# Side-chain substitutions in a minibinder against an SseB N-terminal domain protein

The surface covered by this binder consisted of an exposed strand edge, a hydrophobic patch beside it and a rim of acidic loops. It belonged to an SseB protein N-terminal domain-containing protein from Planctomycetia. All structures and binding effects described here were computed, and none was checked by experiment.

Target sequence: MSDSTESLESQLATAIEQRDAVLVRQLFEAAEFVLLTMSDDEDDDDEGANVFSTDLDGMHLVVAFTSEQTAGDFVHSMEEYYEEGDEIEGYVLDGDALLQYMPPEHGLFLNPESEQSLVIDHELLELVQKSEV

Starting binder, 92 residues: SPEEEKTFEFEITVTVDGEEETFTVKARVKIKGSLLFIKARLRSGGREFSFQMPMKVKNYEKLDDEKLLRKLKAIATVFARSLLRVLRRREQ

Backbone model:
């Protein structure tokens, strides 16, 4: 039998396109995510730049990855200028933890540089956060 | 521990679907030992992106401005390309 298992990313893409918040929530609960962040390593206050994020035409997005591999692929896409041993620390969260962690009025940008990259706008993410599965 | 802050201005050019776009980048990097905290603004005509990104560098004692600029250009290029793809997908 040929491969018949649909990837998490493909299932997410369909659910996001359909704006099916319940299905997105179910997929999140079955998944782990990687955030590129720094552990608190100083006594001084940071300016809040501990998590990779972006602003796309006024849409505020936290950047996350659906696996350590997609996070690694993103980092290695810069490999010509990236010295061996340079690190971007990842923090692994399950989907419920990620949803609880999200700042208000932020969406998610999943797997930048991947052909399977996805954007969940803040309106859909709000519906996902309110869903119970 | 000592903190250092540097600013950079540079241009990058990205190509998405055969279409070229050049961004002017203004980046601010806060340096705390081996840790970099990057904030950048990218502008092209009426288009503006920004990002912030923490990272850790292994050989920070040998990290001069030229090496840091090369890292920033690579990061900004990848980021701009990724965002342009998303934006163009939404404009259909």

The binder's fourth strand paired with the target's backbone at Ser53 and Asp55, while its helix lay across target Phe52, Phe74, Met78 and Phe109. A script chose the substitutions, building each candidate on the best design so far.

## Arg28→Lys/Lys56→Ser

This pair was predicted to weaken binding. On the fourth strand, Ser56 kept the backbone hydrogen bond to target Glu87 and the contact with Met38, but lost lysine's packing against Glu87. Binder position 28 had no lasting contact either way, so the shorter side chain at 56 was the likelier cause.

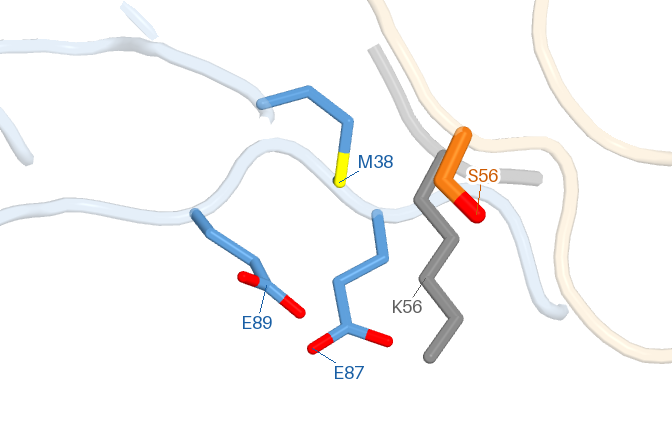
Lys56→Ser beside target Met38, Glu87 and Glu89, with the old side chain gray, the new one orange and target residues blue. These views use one predicted model apiece and draw its polar contacts as dashes; only those that persist from model to model count as bonds in the text.

## Lys32→Tyr

Predicted affinity fell with Lys32→Tyr. Neither residue at this second-strand position engaged the target steadily, so the contacts offered no explanation. Losing a positive charge near an acidic loop may have mattered.

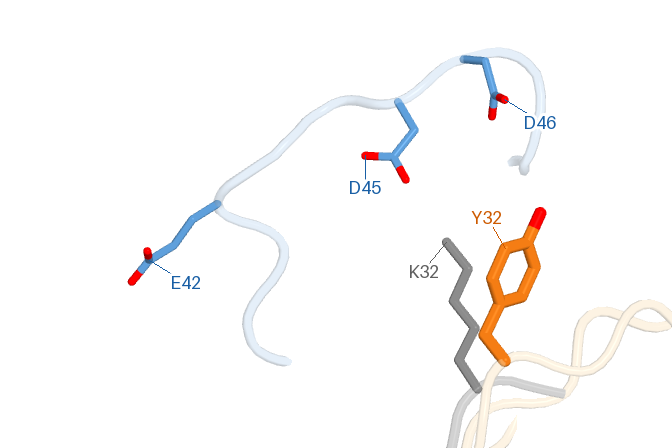
Lys32→Tyr with target Glu42, Asp45 and Asp46.

## Lys39→Tyr/Arg81→Ser/Ser82→Trp/Arg90→Tyr

The predicted effect of this set was negative. Salt bridges from binder Lys39 to target Glu47, and from binder Arg81 and Arg85 to target Glu113, disappeared. Trp82 reached target Phe52 and Phe74 but gave up serine's hydrogen bonds to Glu113. The added packing apparently did not repay the polar losses.

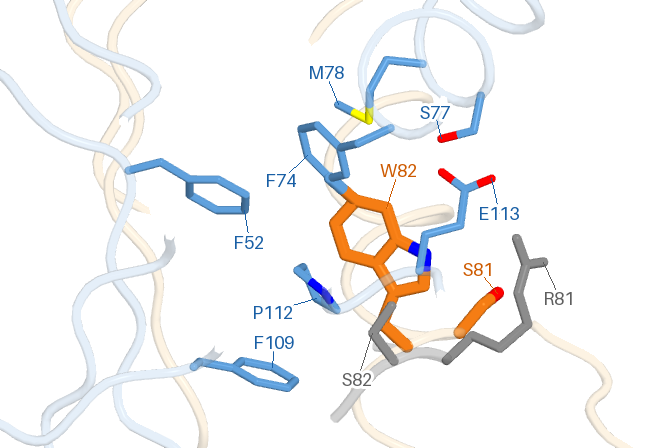
Ser82→Trp and Arg81→Ser near target Phe52, Phe74 and Glu113.

## Ser50→Ala/Met55→Ile/Lys56→Arg/Arg70→Glu

Together these lowered predicted affinity. Ala50 preserved the strand pairing and Ile55 settled against target Ile88, but Arg56 lacked lysine's packing on target Glu87. Glu70 also brought negative charge toward an acidic target, although no single cause could be isolated.

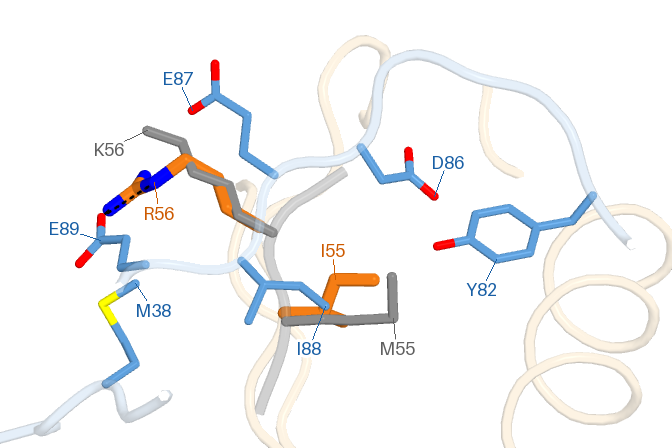
Lys56→Arg and Met55→Ile with target Met38, Glu87 and Ile88.

## Met53→Gln

This substitution alone was predicted to weaken binding sharply. Met53, on the fourth strand, had rested against target Phe52 and Ile88. Glutamine kept only Phe52, and binder Ile75 lost touch with target Met78. A polar amide was probably a poor match for this greasy patch.

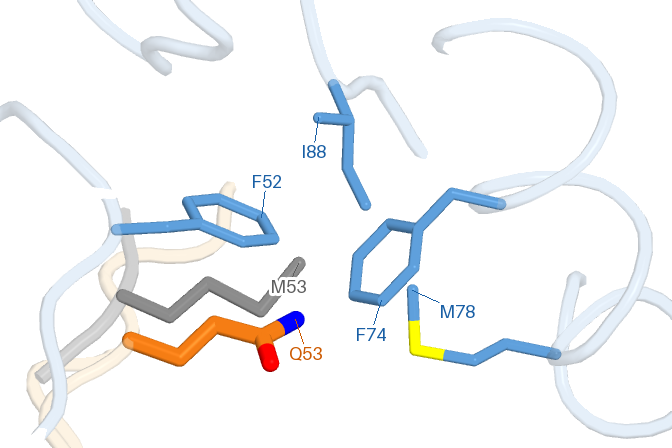
Met53→Gln among target Phe52, Phe74, Met78 and Ile88.

## Leu35→Lys/Gln52→Ile/Leu83→Lys/Arg89→Glu

Predicted affinity fell steeply for this candidate. Lys35 only grazed target Met38, where leucine had packed, and Ile52 kept just the backbone pairing with target Ser53. On the helix, Lys83 bonded to the backbone of target Asp55 but left Phe109. Putting charges at hydrophobic contacts plausibly contributed.

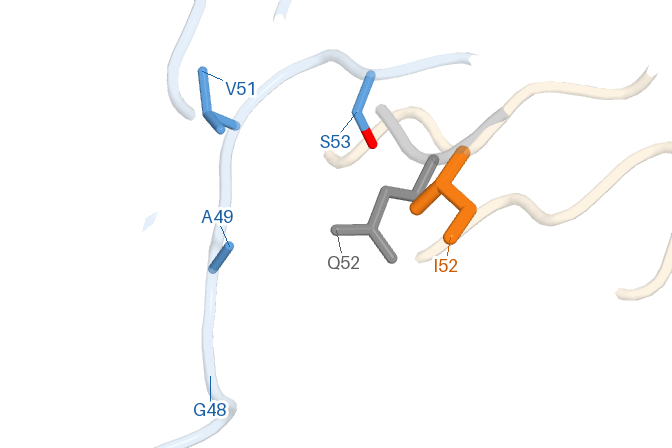
Gln52→Ile near target Ala49, Val51 and Ser53.

## Lys30→Gln/Glu48→Arg

This pair had a negative predicted effect. Gln30, on the second strand, lost lysine's salt bridge to target Glu47. Arg48 remained as loosely associated with target Asp55 and Asp57 as glutamate had been, so the charge reversal seemed to offer little compensation.

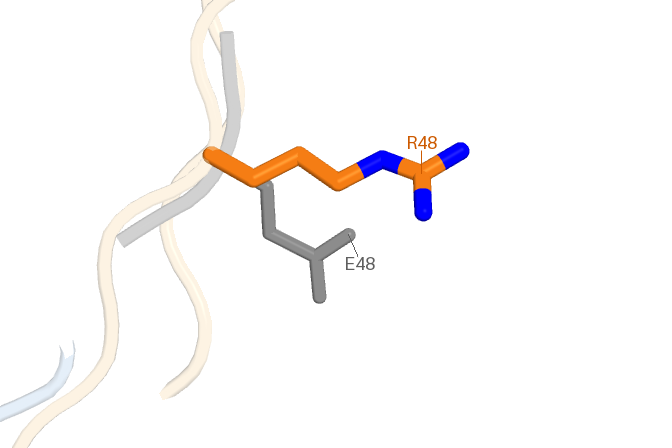
Glu48→Arg, with no target residue near enough to draw.

## Glu48→Ser/Phe51→Pro/Met55→Leu/Val78→Arg

These substitutions were predicted to weaken binding greatly. Pro51 lost the ring's packing on target Phe52 and Thr54, and neighboring binder Ser50 lost its backbone bonds to Thr54 and Asp55, consistent with proline distorting the strand. On the helix, Arg78 gave up valine's contacts with target Phe74 and Met78.

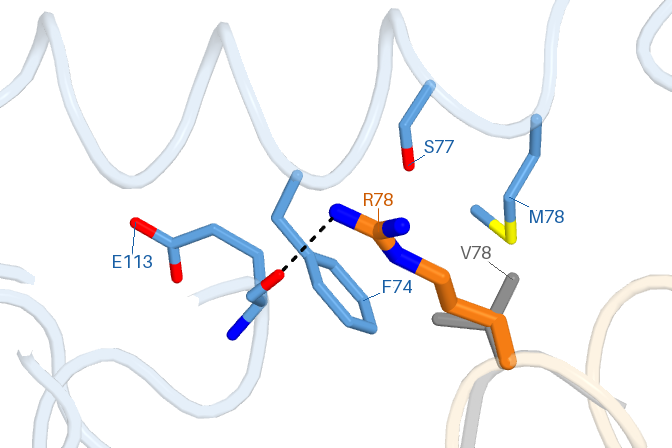
Val78→Arg with target Phe74, Ser77, Met78 and Glu113.

## Lys56→Phe

Phenylalanine here reduced predicted affinity. It retained both the backbone bond and the packing with target Glu87, but no longer touched Met38. Taken with the earlier variants, this suggested that binder position 56 did best when spanning both residues.

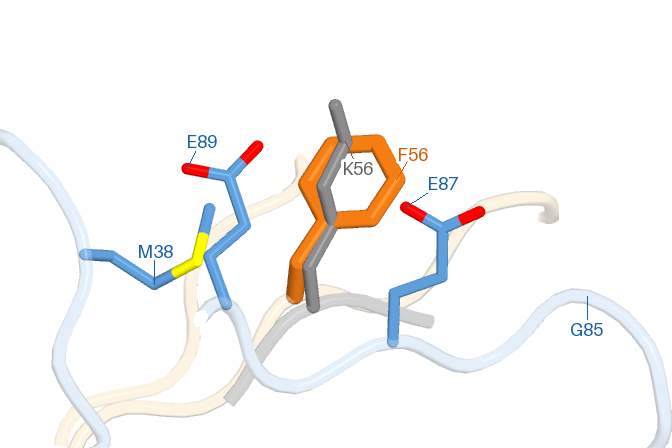
Lys56→Phe beside target Met38 and Glu87.

## Ala74→Phe

The predicted effect of Ala74→Phe was negative. The small helix residue had sat against target Tyr81, whereas phenylalanine found no stable partner. There may have been too little room for a ring.

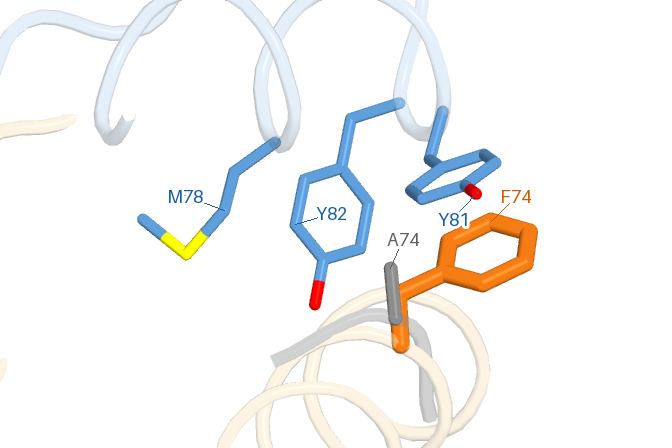
Ala74→Phe near target Met78, Tyr81 and Tyr82.

## Arg81→Val/Arg89→Lys

Predicted affinity dropped with this helix pair. Lys89 gained a hydrogen bond to the backbone of target Glu115, but Val81 could not replace arginine's salt bridge to target Glu113, and binder Ser82 lost its bond to that residue's backbone. This again pointed to Glu113 as an anchor.

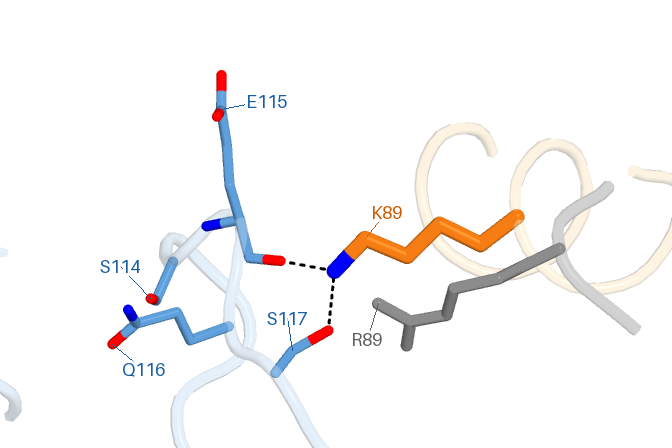
Arg89→Lys alongside target Ser114, Glu115, Gln116 and Ser117.

## Phe79→Trp

This substitution was predicted to strengthen binding. From the helix, tryptophan kept phenylalanine's contacts with target Phe52 and Thr54 and extended to Val63 and Phe74. The larger ring probably filled the hydrophobic patch more completely, outweighing lost packing between binder Phe51 and target Thr54, and between binder Met53 and target Ile88. This candidate replaced the start as the best design so far.

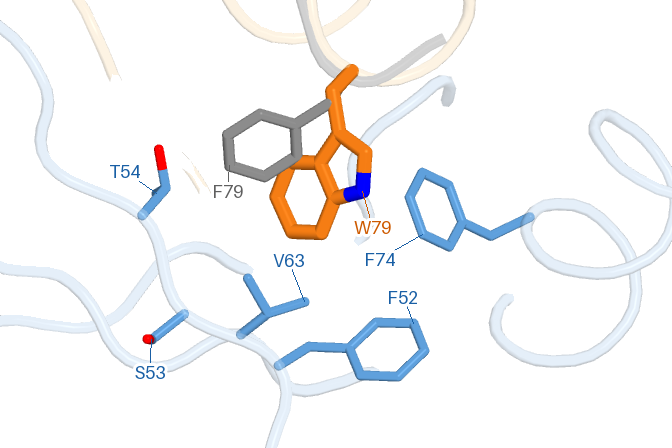
Phe79→Trp among target Phe52, Thr54, Val63 and Phe74.

## Ser50→Tyr/Lys71→Tyr/Leu83→Gln/Val86→His

Against the Trp79 design, the predicted effect was strongly negative. Tyr50 lost the backbone pairing with target Asp55, and Tyr71 exchanged a salt bridge to target Asp86 for a hydrogen bond. Gln83 merely brushed target Leu56 and Phe109, while His86 let go of Leu56. As with lysine earlier, a polar residue at binder position 83 looked unsuitable, though it was never tested alone.

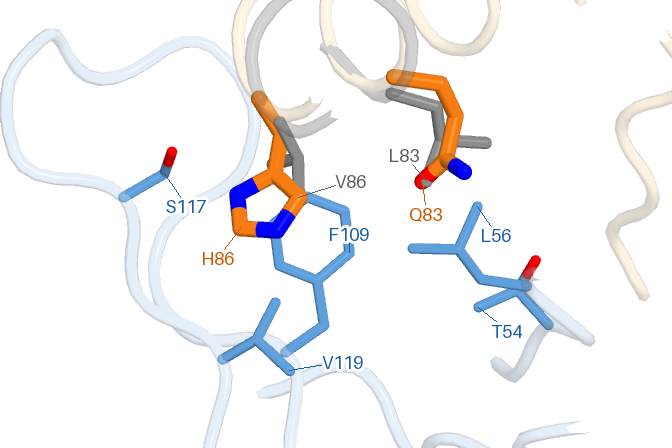
Val86→His and Leu83→Gln near target Leu56, Phe109 and Val119.

## Glu48→Asn

Predicted affinity was essentially unchanged by Glu48→Asn. Asparagine extended the fourth strand's backbone hydrogen bonding to target Asp57, but such bonds may only have replaced ones to water. The best design so far stayed as it was.

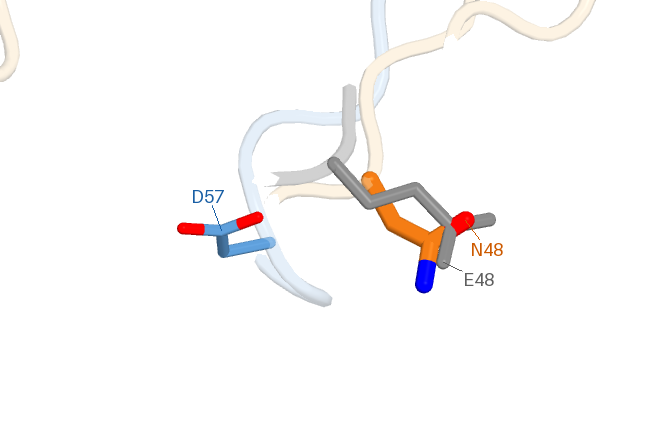
Glu48→Asn beside target Asp57.

## Glu48→Asn/Phe51→Tyr/Lys56→Arg/Val86→Ala

Predicted affinity rose with this combination, and all four substitutions were carried forward. Arg56 now lay against both target Met38 and Glu87, adding a salt bridge to Asp41 and a hydrogen bond to the Ser39 backbone. Asn48 again paired with target Asp57, while Tyr51 made little contact. Ala86 kept only target Phe109, but nearby binder Ser82, Arg89 and Arg90 gained contacts, perhaps because the helix sat closer. Arg56 had also appeared in a losing candidate and Asn48 was neutral alone, so the credit belonged to the set.

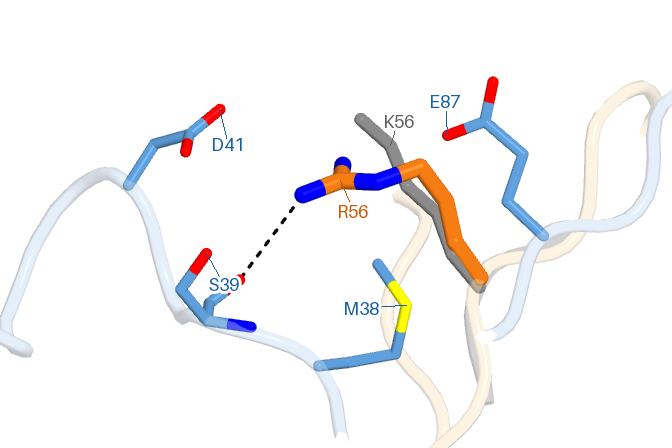
Lys56→Arg with target Met38, Ser39, Asp41 and Glu87.

## Phe37→Tyr/Ser50→Ala

The predicted effect of this pair was positive, and both were kept. Ala50 made the same backbone bonds to target Thr54 and Asp55 as serine, while Tyr37, on the third strand, loosened the contact with target Asn50. Binder Met55 gained packing against target Ile88, but the contacts did not clearly explain the improvement.

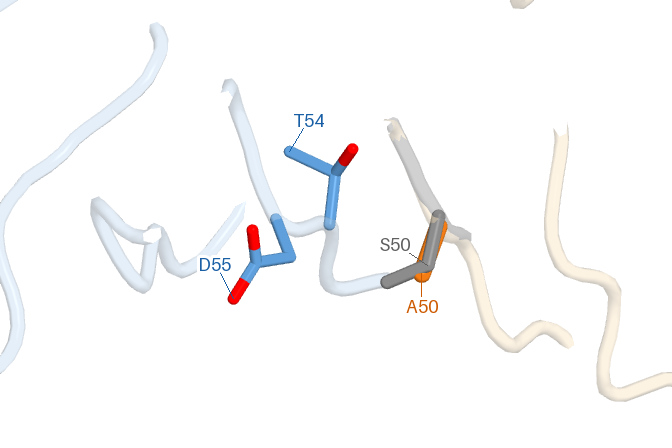
Ser50→Ala opposite target Thr54 and Asp55.

## The resulting design and what the predictions favor

The best design overall carried Phe37→Tyr/Glu48→Asn/Ser50→Ala/Phe51→Tyr/Lys56→Arg/Phe79→Trp/Val86→Ala. Its predicted affinity was far above that of the start, and its interface was modeled with confidence.

Final sequence: SPEEEKTFEFEITVTVDGEEETFTVKARVKIKGSLLYIKARLRSGGRNFAYQMPMRVKNYEKLDDEKLLRKLKAIATVWARSLLRALRRREQ

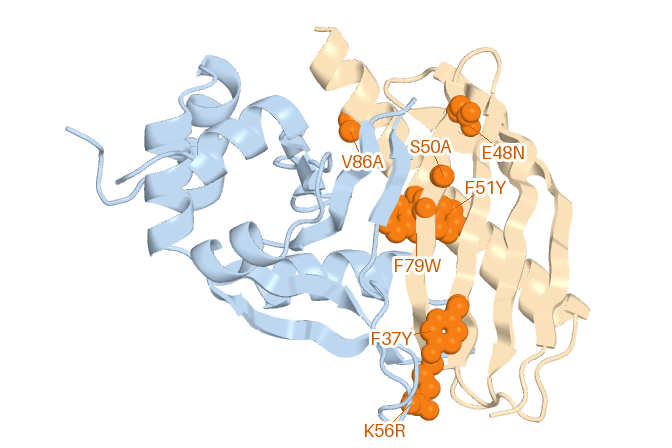
The whole final complex, with the target pale blue, the binder pale orange and side chains that differ from the start as orange spheres.

The predictions favored a binder strand paired with target Ser53, Asp55 and Asp57 through binder positions 52, 50 and 48, next to a hydrophobic core of binder Met53, Val78, Trp79 and Leu83. Tryptophan at 79 was the only substitution to improve predicted binding on its own. At the rim, they favored binder Arg81, Ser82 and Arg85 around target Glu113, binder Lys71 opposite target Asp86, and a long, basic side chain at 56 spanning target Met38 and Glu87.

They disfavored polar residues in the core, proline in the pairing strand, a bulky ring at binder position 74 and the removal of positive charges near the acidic loops. The evidence was most direct at binder positions 32, 53, 56, 74 and 79, where single substitutions shifted predicted affinity; the other preferences were inferred from combinations.